# Antibody mutations at a response regulator interface

The target is a response regulator transcription factor from Pseudomonadota.

Target sequence: LLRPHAAAPRRVPAPSAPLLSERERDVLRWISLGASNKVVAQKLAISPSTVRTHVENAFRKLESSTRAAATLKATQLGLL

Starting antibody Fv, numbered sequentially along each chain: VH: QVQLVQSGAELKKPGSSVKVSCKASGYTFTEYYMNWVKQAPGQGLEWIGRILPLDGSTHYNQDFKDKATLTVDKSTNTAYMELSSLRSEDTAVYYCARWTYEERDDWGQGTLVTVSS VL: DIQMTQSPSTLSASVGDRVTITCKASENVLDDVSWYQQKPGKAPKLLIYGASSLETGVPSRFSGSGSGTDFTLTISSLQPDDFATYYCGQLYSYPLTFGQGTKVEVK

Predicted complex (target, then binder):
């Protein structure tokens, strides 16, 4: 059964529900520049534990398990 | 030491625009967000948005996205906020601020913008 | 947007009193709450970051506690320098938002 999706129709529109939150996008942007969670925390003025939460949520949403994979996927999707 | 020095008070007519500057020193300007905050007379604090000078990226509070435009000039280490189509409710003190975790927050001295009818 | 609701709006107190100000977030903000002090004509001054961490140079009579949605700023023994307006702010999620403020004034 083809629910899956390879070719599946994309979720158009509805749209105003972006995959990543804006904080998650900020976190991934700094990660793509090589920042550690501690450096990201310092730049965004949030705790390192909050950075970890945003990273975990972003990875889950991007279906990625490493920083490199998440960065690549976010770039491919135009999210950075 | 970090300093954020803002431009002076402005008296403006409704419908005009104003550009407030915030000159930064004492840190690597490109590597930290610059935030902007509004405080209307006798009122609390309202976040307008932030800009990262490194790449010019911005995020705006939706309440200000048609009101404020944030820019930077990296050659002078200066951040700017332009307010358009000024109305009386735009009368406020406006602050620039650099916020970092576990380090000191730095705030500019504030710029009073008065919009008189 | 995450609403930050402070209580009380105004508080009358005497030197030496223990002062407690609360801040409730409409959604979980983990520990990303800061507390600021502001005096007339001045920019806000950071007191507490990460809900409970004291900023360098801030007197130890100030303390913060809480996580999730309920946060408290306490001044253990109010001093004359502490009459001011206090704000909480959350930095967890955009837009960044502040409580409406609590004015601590002379009884």
């Amino acid at each position: 059964l083809l629910r899956p999706h390879a070719a599946a129709p994309r979720r158009v529109p509805a749209p105003s529900a972006p995959l990543l939150s804006e904080r998650e996008r900020d976190v991934l942007r700094w990660i793509s520049l090589g920042a550690s969670n501690k450096v990201v925390a310092q730049k965004l003025a949030i705790s390192p534990s909050t950075v970890r939460t945003h990273v975990e949520n972003a990875f889950r949403k991007l279906e990625s398990s490493t920083r490199a994979a998440a960065t690549l996927k976010a770039t491919q999707l135009g999210l950075l | 030491q970090v300093q954020l020095v803002q431009s002076g008070a402005e008296l403006k007519k409704p419908g005009s625009s104003v550009k407030v500057s915030c000159k930064a020193s004492g840190y690597t300007f490109t590597e930290y967000y610059m935030n902007w905050v509004k405080q209307a007379p006798g009122q609390g604090l309202e976040w307008i948005g932030r800009i990262l000078p490194l790449d010019g990226s911005t995020h705006y509070n939706q309440d200000f996205k048609d009101k404020a435009t944030l820019t930077v000039d990296k050659s002078t280490n200066t951040a700017y906020m332009e307010l358009s189509s000024l109305r009386s409710e735009d009368t406020a003190v406006y602050y620039c601020a650099r916020w970092t975790y576990e380090e000191r927050d730095d705030w500019g001295q504030g710029t009073l913008v008065t919009v008189s009818s | 947007d995450i609403q930050m609701t402070q209580s009380p709006s105004t508080l009358s107190a005497s030197v030496g009193d223990r002062v407690t100000i609360t801040c409730k977030a409409s959604e979980n903000v983990l520990d990303d709450v800061s507390w600021y002090q502001q005096k007339p004509g001045k920019a806000p001054k950071l007191l507490i970051y990460g809900a409970s961490s004291l900023e360098t140079g801030v007197p130890s009579r100030f303390s913060g506690s809480g996580s999730g949605t309920d946060f408290t700023l306490t001044i253990s023994s109010l001093q004359p320098d502490d009459f001011a307006t206090y704000y909480c702010g959350q930095l967890y999620s955009y837009p960044l938002t502040f409580g409406q403020g609590t004015k601590v004034e002379v009884k």

All structures and binding effects here are model predictions, and experiments might show otherwise.

## CDR-H3 and CDR-H2

Q: Consider heavy-chain W99L+T100I. Does it raise, lower or preserve predicted binding?

A: It lowers it sharply, leaving no reliable pose. Both original CDR-H3 residues only graze the target around Q42 and A45, so contacts explain little. The starting design remains the parent, the best so far.

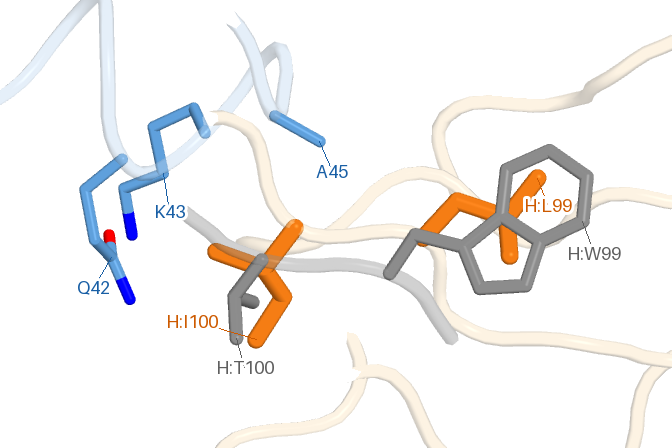
Heavy-chain W99L+T100I overlaid on the parent's pose near target Q42, K43 and A45, with old side chains gray, new ones orange and target residues blue. In every panel, a dashed line is a polar contact in that particular model; the discussion ignores those that don't recur across predictions.

Q: What does heavy-chain S57N do to the modelled strength of the complex?

A: It strengthens it, and this mutant becomes the parent. Serine in CDR-H2 hardly reaches target R29, whereas the longer asparagine packs against it and forms a hydrogen bond. An amide oxygen is a natural partner for arginine.

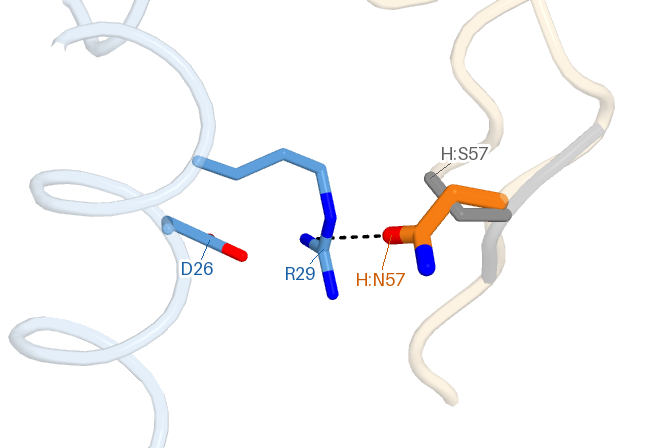
Heavy-chain S57N with target D26 and R29.

Q: Briefly: heavy-chain N57G and predicted binding?

A: It impairs it, so N57 stays. Glycine has no side chain to hold target R29, and contacts shift elsewhere too. Together with serine's result, this suggests that reaching the arginine matters.

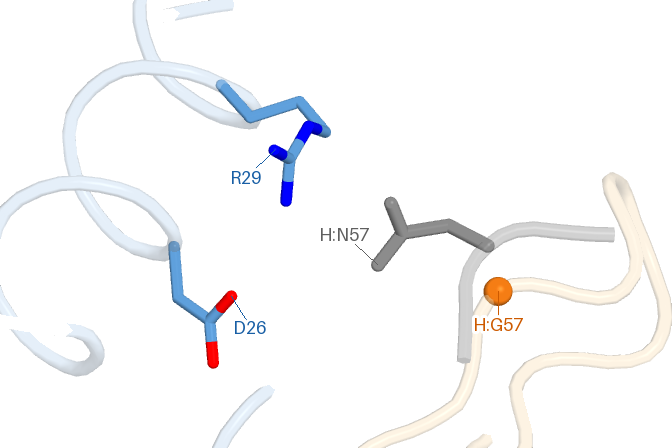
Heavy-chain N57G with target D26 and R29.

## CDR-L3 and the heavy-chain loops

Q: How is light-chain L91N+S93D expected to bind compared with the parent?

A: More tightly, and both mutations carry forward. Position 91 keeps its backbone hydrogen bond to target R23, which position 93 still only brushes. Light-chain D32 gains a hydrogen bond to target S47, while several heavy-chain contacts with target Q42 disappear. Added negative charge near R23 may help, but neither mutation can be credited alone.

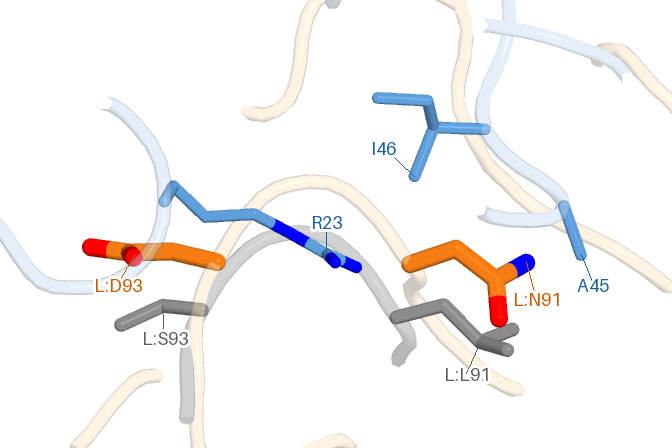
Light-chain L91N+S93D with target R23, A45 and I46.

Q: Is light-chain Y94D predicted to bind worse than the parent?

A: Yes, far worse, with no dependable pose, so Y94 stays. The tyrosine lies against target E22 and R23 and hydrogen-bonds to R23 and D26. Aspartate probably falls short while bringing negative charge near two acidic residues.

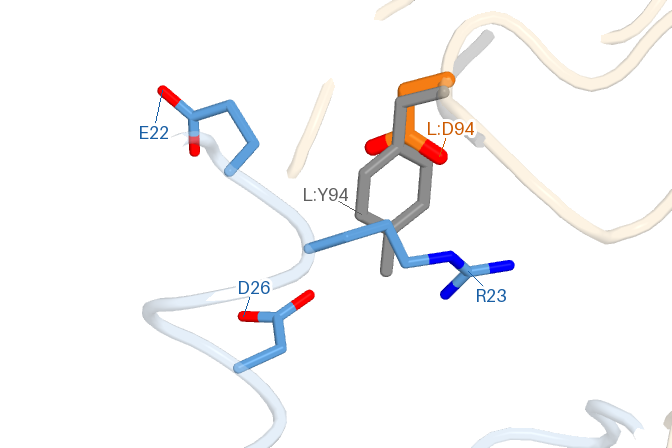
Light-chain Y94D overlaid on the parent's pose near target E22, R23 and D26.

Q: Is heavy-chain L52V+T100D bad news for computed binding?

A: Yes, very bad: no convincing pose emerges, and the pair is dropped. L52 rests on target W30, which the shorter valine may not reach. T100 has little target contact, but a charge there might disturb CDR-H3. Either could be responsible.

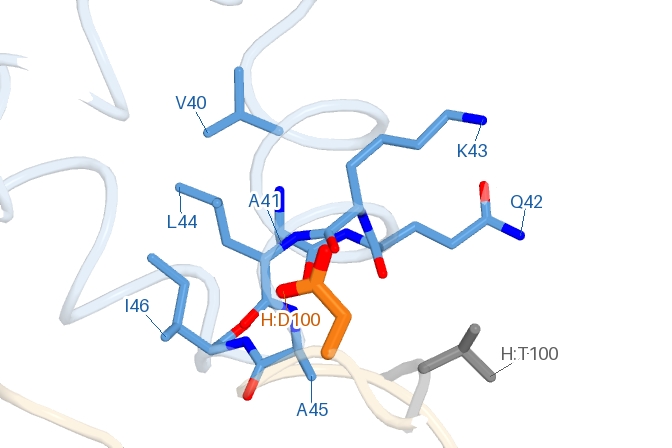
Heavy-chain T100D overlaid on the parent's pose near target Q42, K43 and A45.

## CDR-L1 and CDR-L3

Q: Consider light-chain L30T+D31S. Does predicted binding rise, fall or hold?

A: It falls, and the parent stands. Position 30 trades packing on target S49 for a hydrogen bond to target T50. S31 loses the aspartate's hydrogen bond to target S47, and the new bond apparently does not make up for these losses.

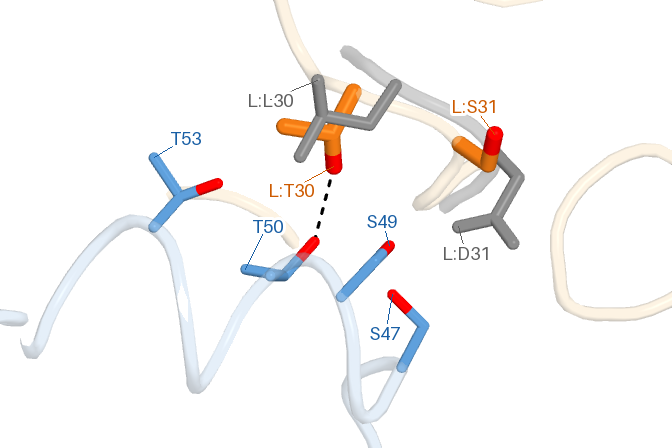
Light-chain L30T+D31S with target S47, S49, T50 and T53.

Q: What does light-chain N91V+Y92H do to the modelled complex?

A: It weakens it, so neither is kept. V91 retains the backbone bond to target R23 and adds packing on target I46. Y92 lies across target T50, T53 and H54 and bonds through its backbone to R23 and H54, whereas H92 makes only glancing contact. Losing that broad footprint is a plausible cause.

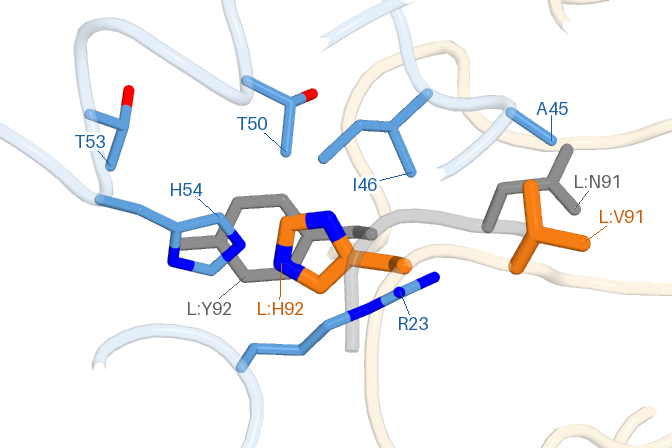
Light-chain N91V+Y92H with target R23, I46, T50, T53 and H54.

Q: Briefly: light-chain L30Q+D31Y and expected binding?

A: It impairs it, and the pair is discarded. Q30 hydrogen-bonds to target T50 and T53, but Y31 finds no lasting contact. As with L30T+D31S, the leucine's packing on target S49 and the aspartate's bond to target S47 vanish together, so either may matter.

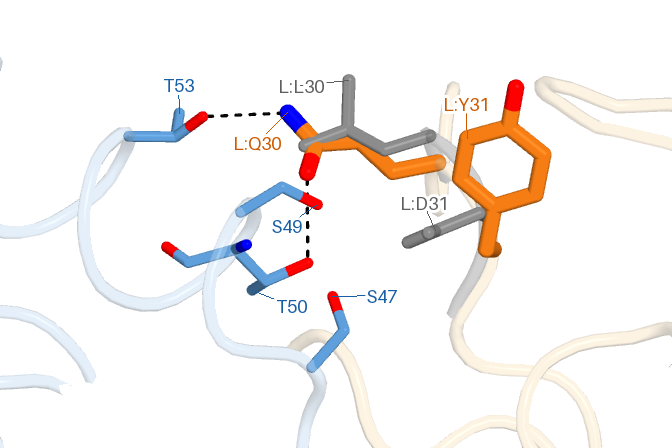
Light-chain L30Q+D31Y with target S47, S49, T50 and T53.

Q: How does light-chain D32R+Y92F compare with the parent in predicted binding?

A: It binds far more weakly, has no trustworthy pose and is set aside. D32 sits against target I46 and S47, hydrogen-bonding to S47 and T50. A long, positive arginine seems a greater disruption than removing the Y92 hydroxyl, though this mutant cannot separate them.

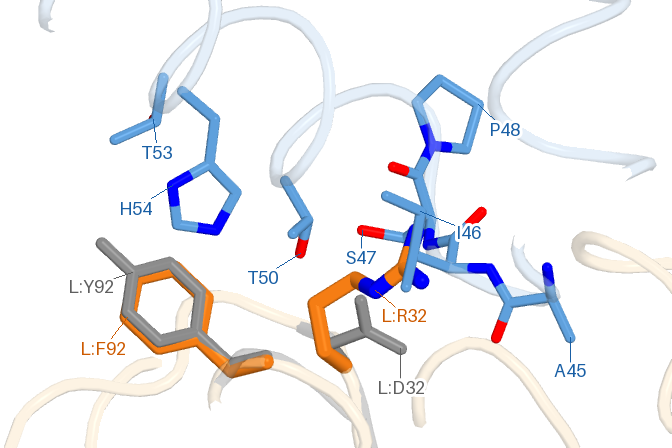
Light-chain D32R+Y92F overlaid on the parent's pose near target I46, S47, T50 and H54.

## CDR-H1 and CDR-L3

Q: Is heavy-chain Y32F worse than the parent at modelled binding?

A: No, they are comparable, and Y32 stays. In this parent the tyrosine only skims target Q42 and K43, and phenylalanine still skims K43. The hydroxyl appears to contribute little.

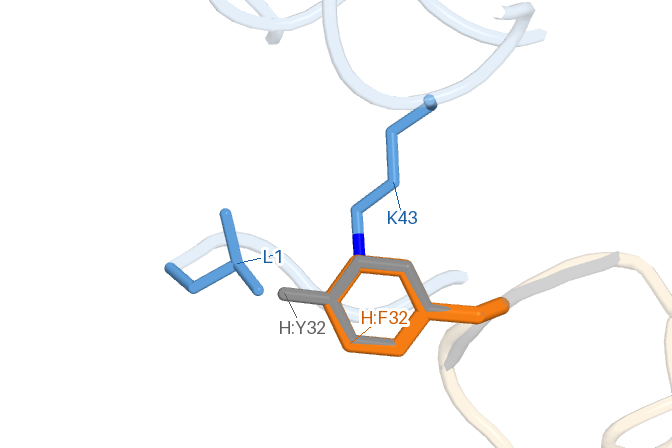
Heavy-chain Y32F near target L1 and K43, with the parent overlaid on the mutant's pose.

Q: Is light-chain N91D bad news for predicted binding?

A: Yes, so N91 remains. The backbone bond to target R23 survives, but light-chain D32 loses a hydrogen bond to target S47, while heavy-chain contacts are both gained and lost. The contacts give no clear explanation, though an acid near R23 evidently does not always help.

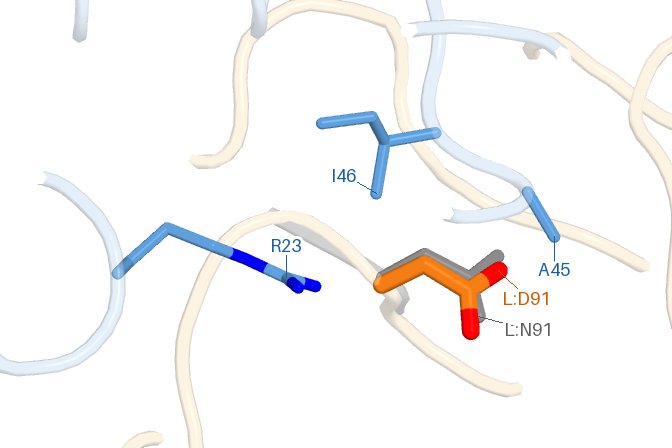
Light-chain N91D with target R23, A45 and I46.

Q: Consider heavy-chain Y33R. Does it raise, lower or preserve computed binding?

A: It lowers it, and Y33 is retained. Tyrosine hydrogen-bonds to target W30 and packs against W30, K43 and L44. Arginine keeps only the L44 contact and gains a salt bridge to target D26, while approaching target R23 and R29. Lost packing and repulsion probably outweigh the bridge.

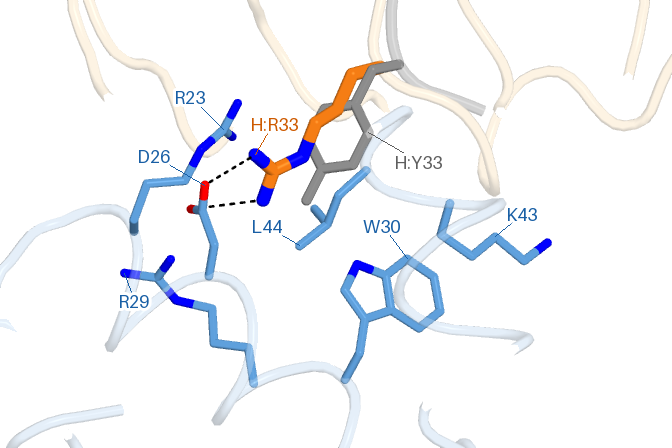
Heavy-chain Y33R with target R23, D26, R29, W30, K43 and L44.

## CDR-H3 and the surrounding loops

Q: What does heavy-chain W99L+E102G do to the predicted strength of the complex?

A: It strengthens it, making this the new parent. Neither position touches the target much, before or after. However, heavy-chain Y101 regains a backbone bond to target Q42, heavy-chain E103 packs on Q42 again, and heavy-chain N57 recovers a lapsed bond to target R29. The loop may settle better. W99L fared badly alongside T100I in an earlier parent, so context seems to matter.

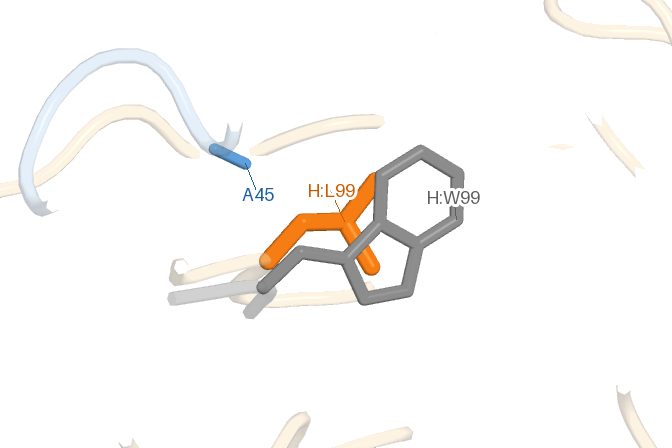
Heavy-chain W99L with target A45.

Q: Briefly: heavy-chain Y101H + light-chain L96K and modelled binding?

A: No notable effect, so the parent is unchanged. Histidine covers target A45 through P48 as tyrosine does, trading the bond to target Q42 for one to the target I46 backbone. Heavy-chain E103 lets go of Q42, and K96 loses leucine's faint contact with target R23. Either ring seems to serve at 101.

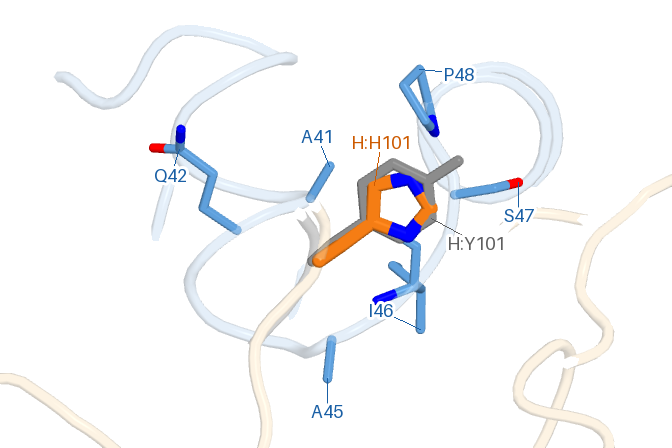
Heavy-chain Y101H with target Q42, A45, I46, S47 and P48.

Q: How is heavy-chain Y33H + light-chain Y94F expected to bind relative to the parent?

A: More weakly, and neither is adopted. H33 still packs on target W30 and gains a bond to the target K43 backbone, but loses the W30 hydrogen bond and the packing on K43 and L44. F94 preserves packing but, lacking a hydroxyl, gives up the bonds to target R23 and D26. Both losses may contribute.

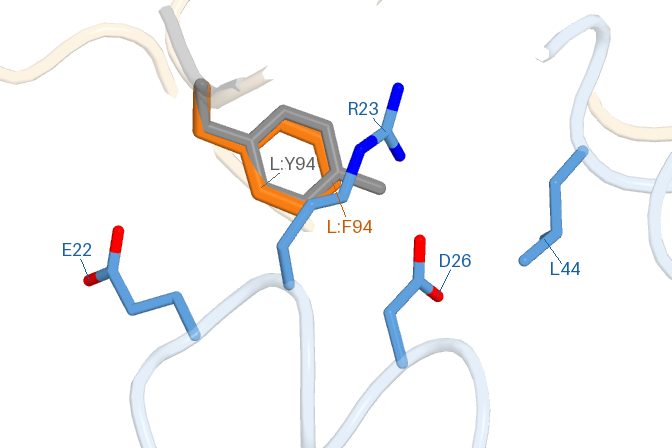
Light-chain Y94F with target E22, R23, D26 and L44.

## What this target wants

The best design carries heavy-chain S57N+W99L+E102G and light-chain L91N+S93D, and is predicted to bind far better than the starting antibody.

Final sequence: VH: QVQLVQSGAELKKPGSSVKVSCKASGYTFTEYYMNWVKQAPGQGLEWIGRILPLDGNTHYNQDFKDKATLTVDKSTNTAYMELSSLRSEDTAVYYCARLTYGERDDWGQGTLVTVSS VL: DIQMTQSPSTLSASVGDRVTITCKASENVLDDVSWYQQKPGKAPKLLIYGASSLETGVPSRFSGSGSGTDFTLTISSLQPDDFATYYCGQNYDYPLTFGQGTKVEVK

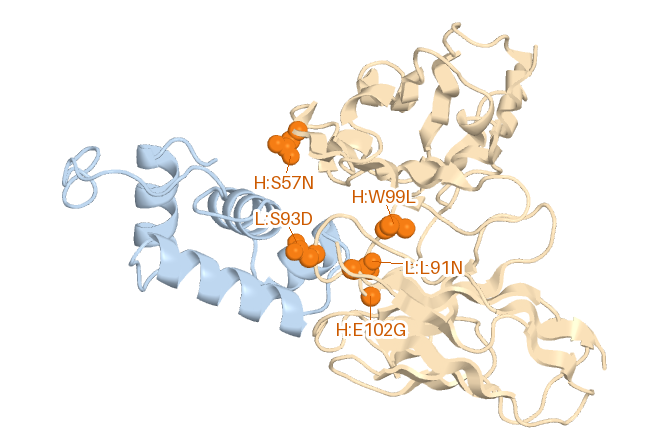
The final complex, with the target pale blue, the binder pale orange and side chains that differ from the start as orange spheres.

The predictions favor tyrosines that combine packing with hydrogen bonds: heavy-chain Y33 at target W30, light-chain Y94 at target R23 and D26, and light-chain Y92 along target T50 to H54. They also favor asparagine at heavy-chain 57, reaching target R29, and a ring at heavy-chain 101, covering target A45 to P48.

Light-chain D31 and D32 supply short hydrogen-bond acceptors for target S47, while light-chain L30 and heavy-chain L52 provide leucine packing, although these were only tested in pairs. Heavy-chain E31 and R50, never mutated, form salt bridges with target K43 and D26.

The predictions argue against arginine at heavy-chain 33, aspartate at light-chain 91 or 94, and giving up established packing for a new polar contact. Both mutants that replace heavy-chain T100 fare very poorly, which calls for caution there too.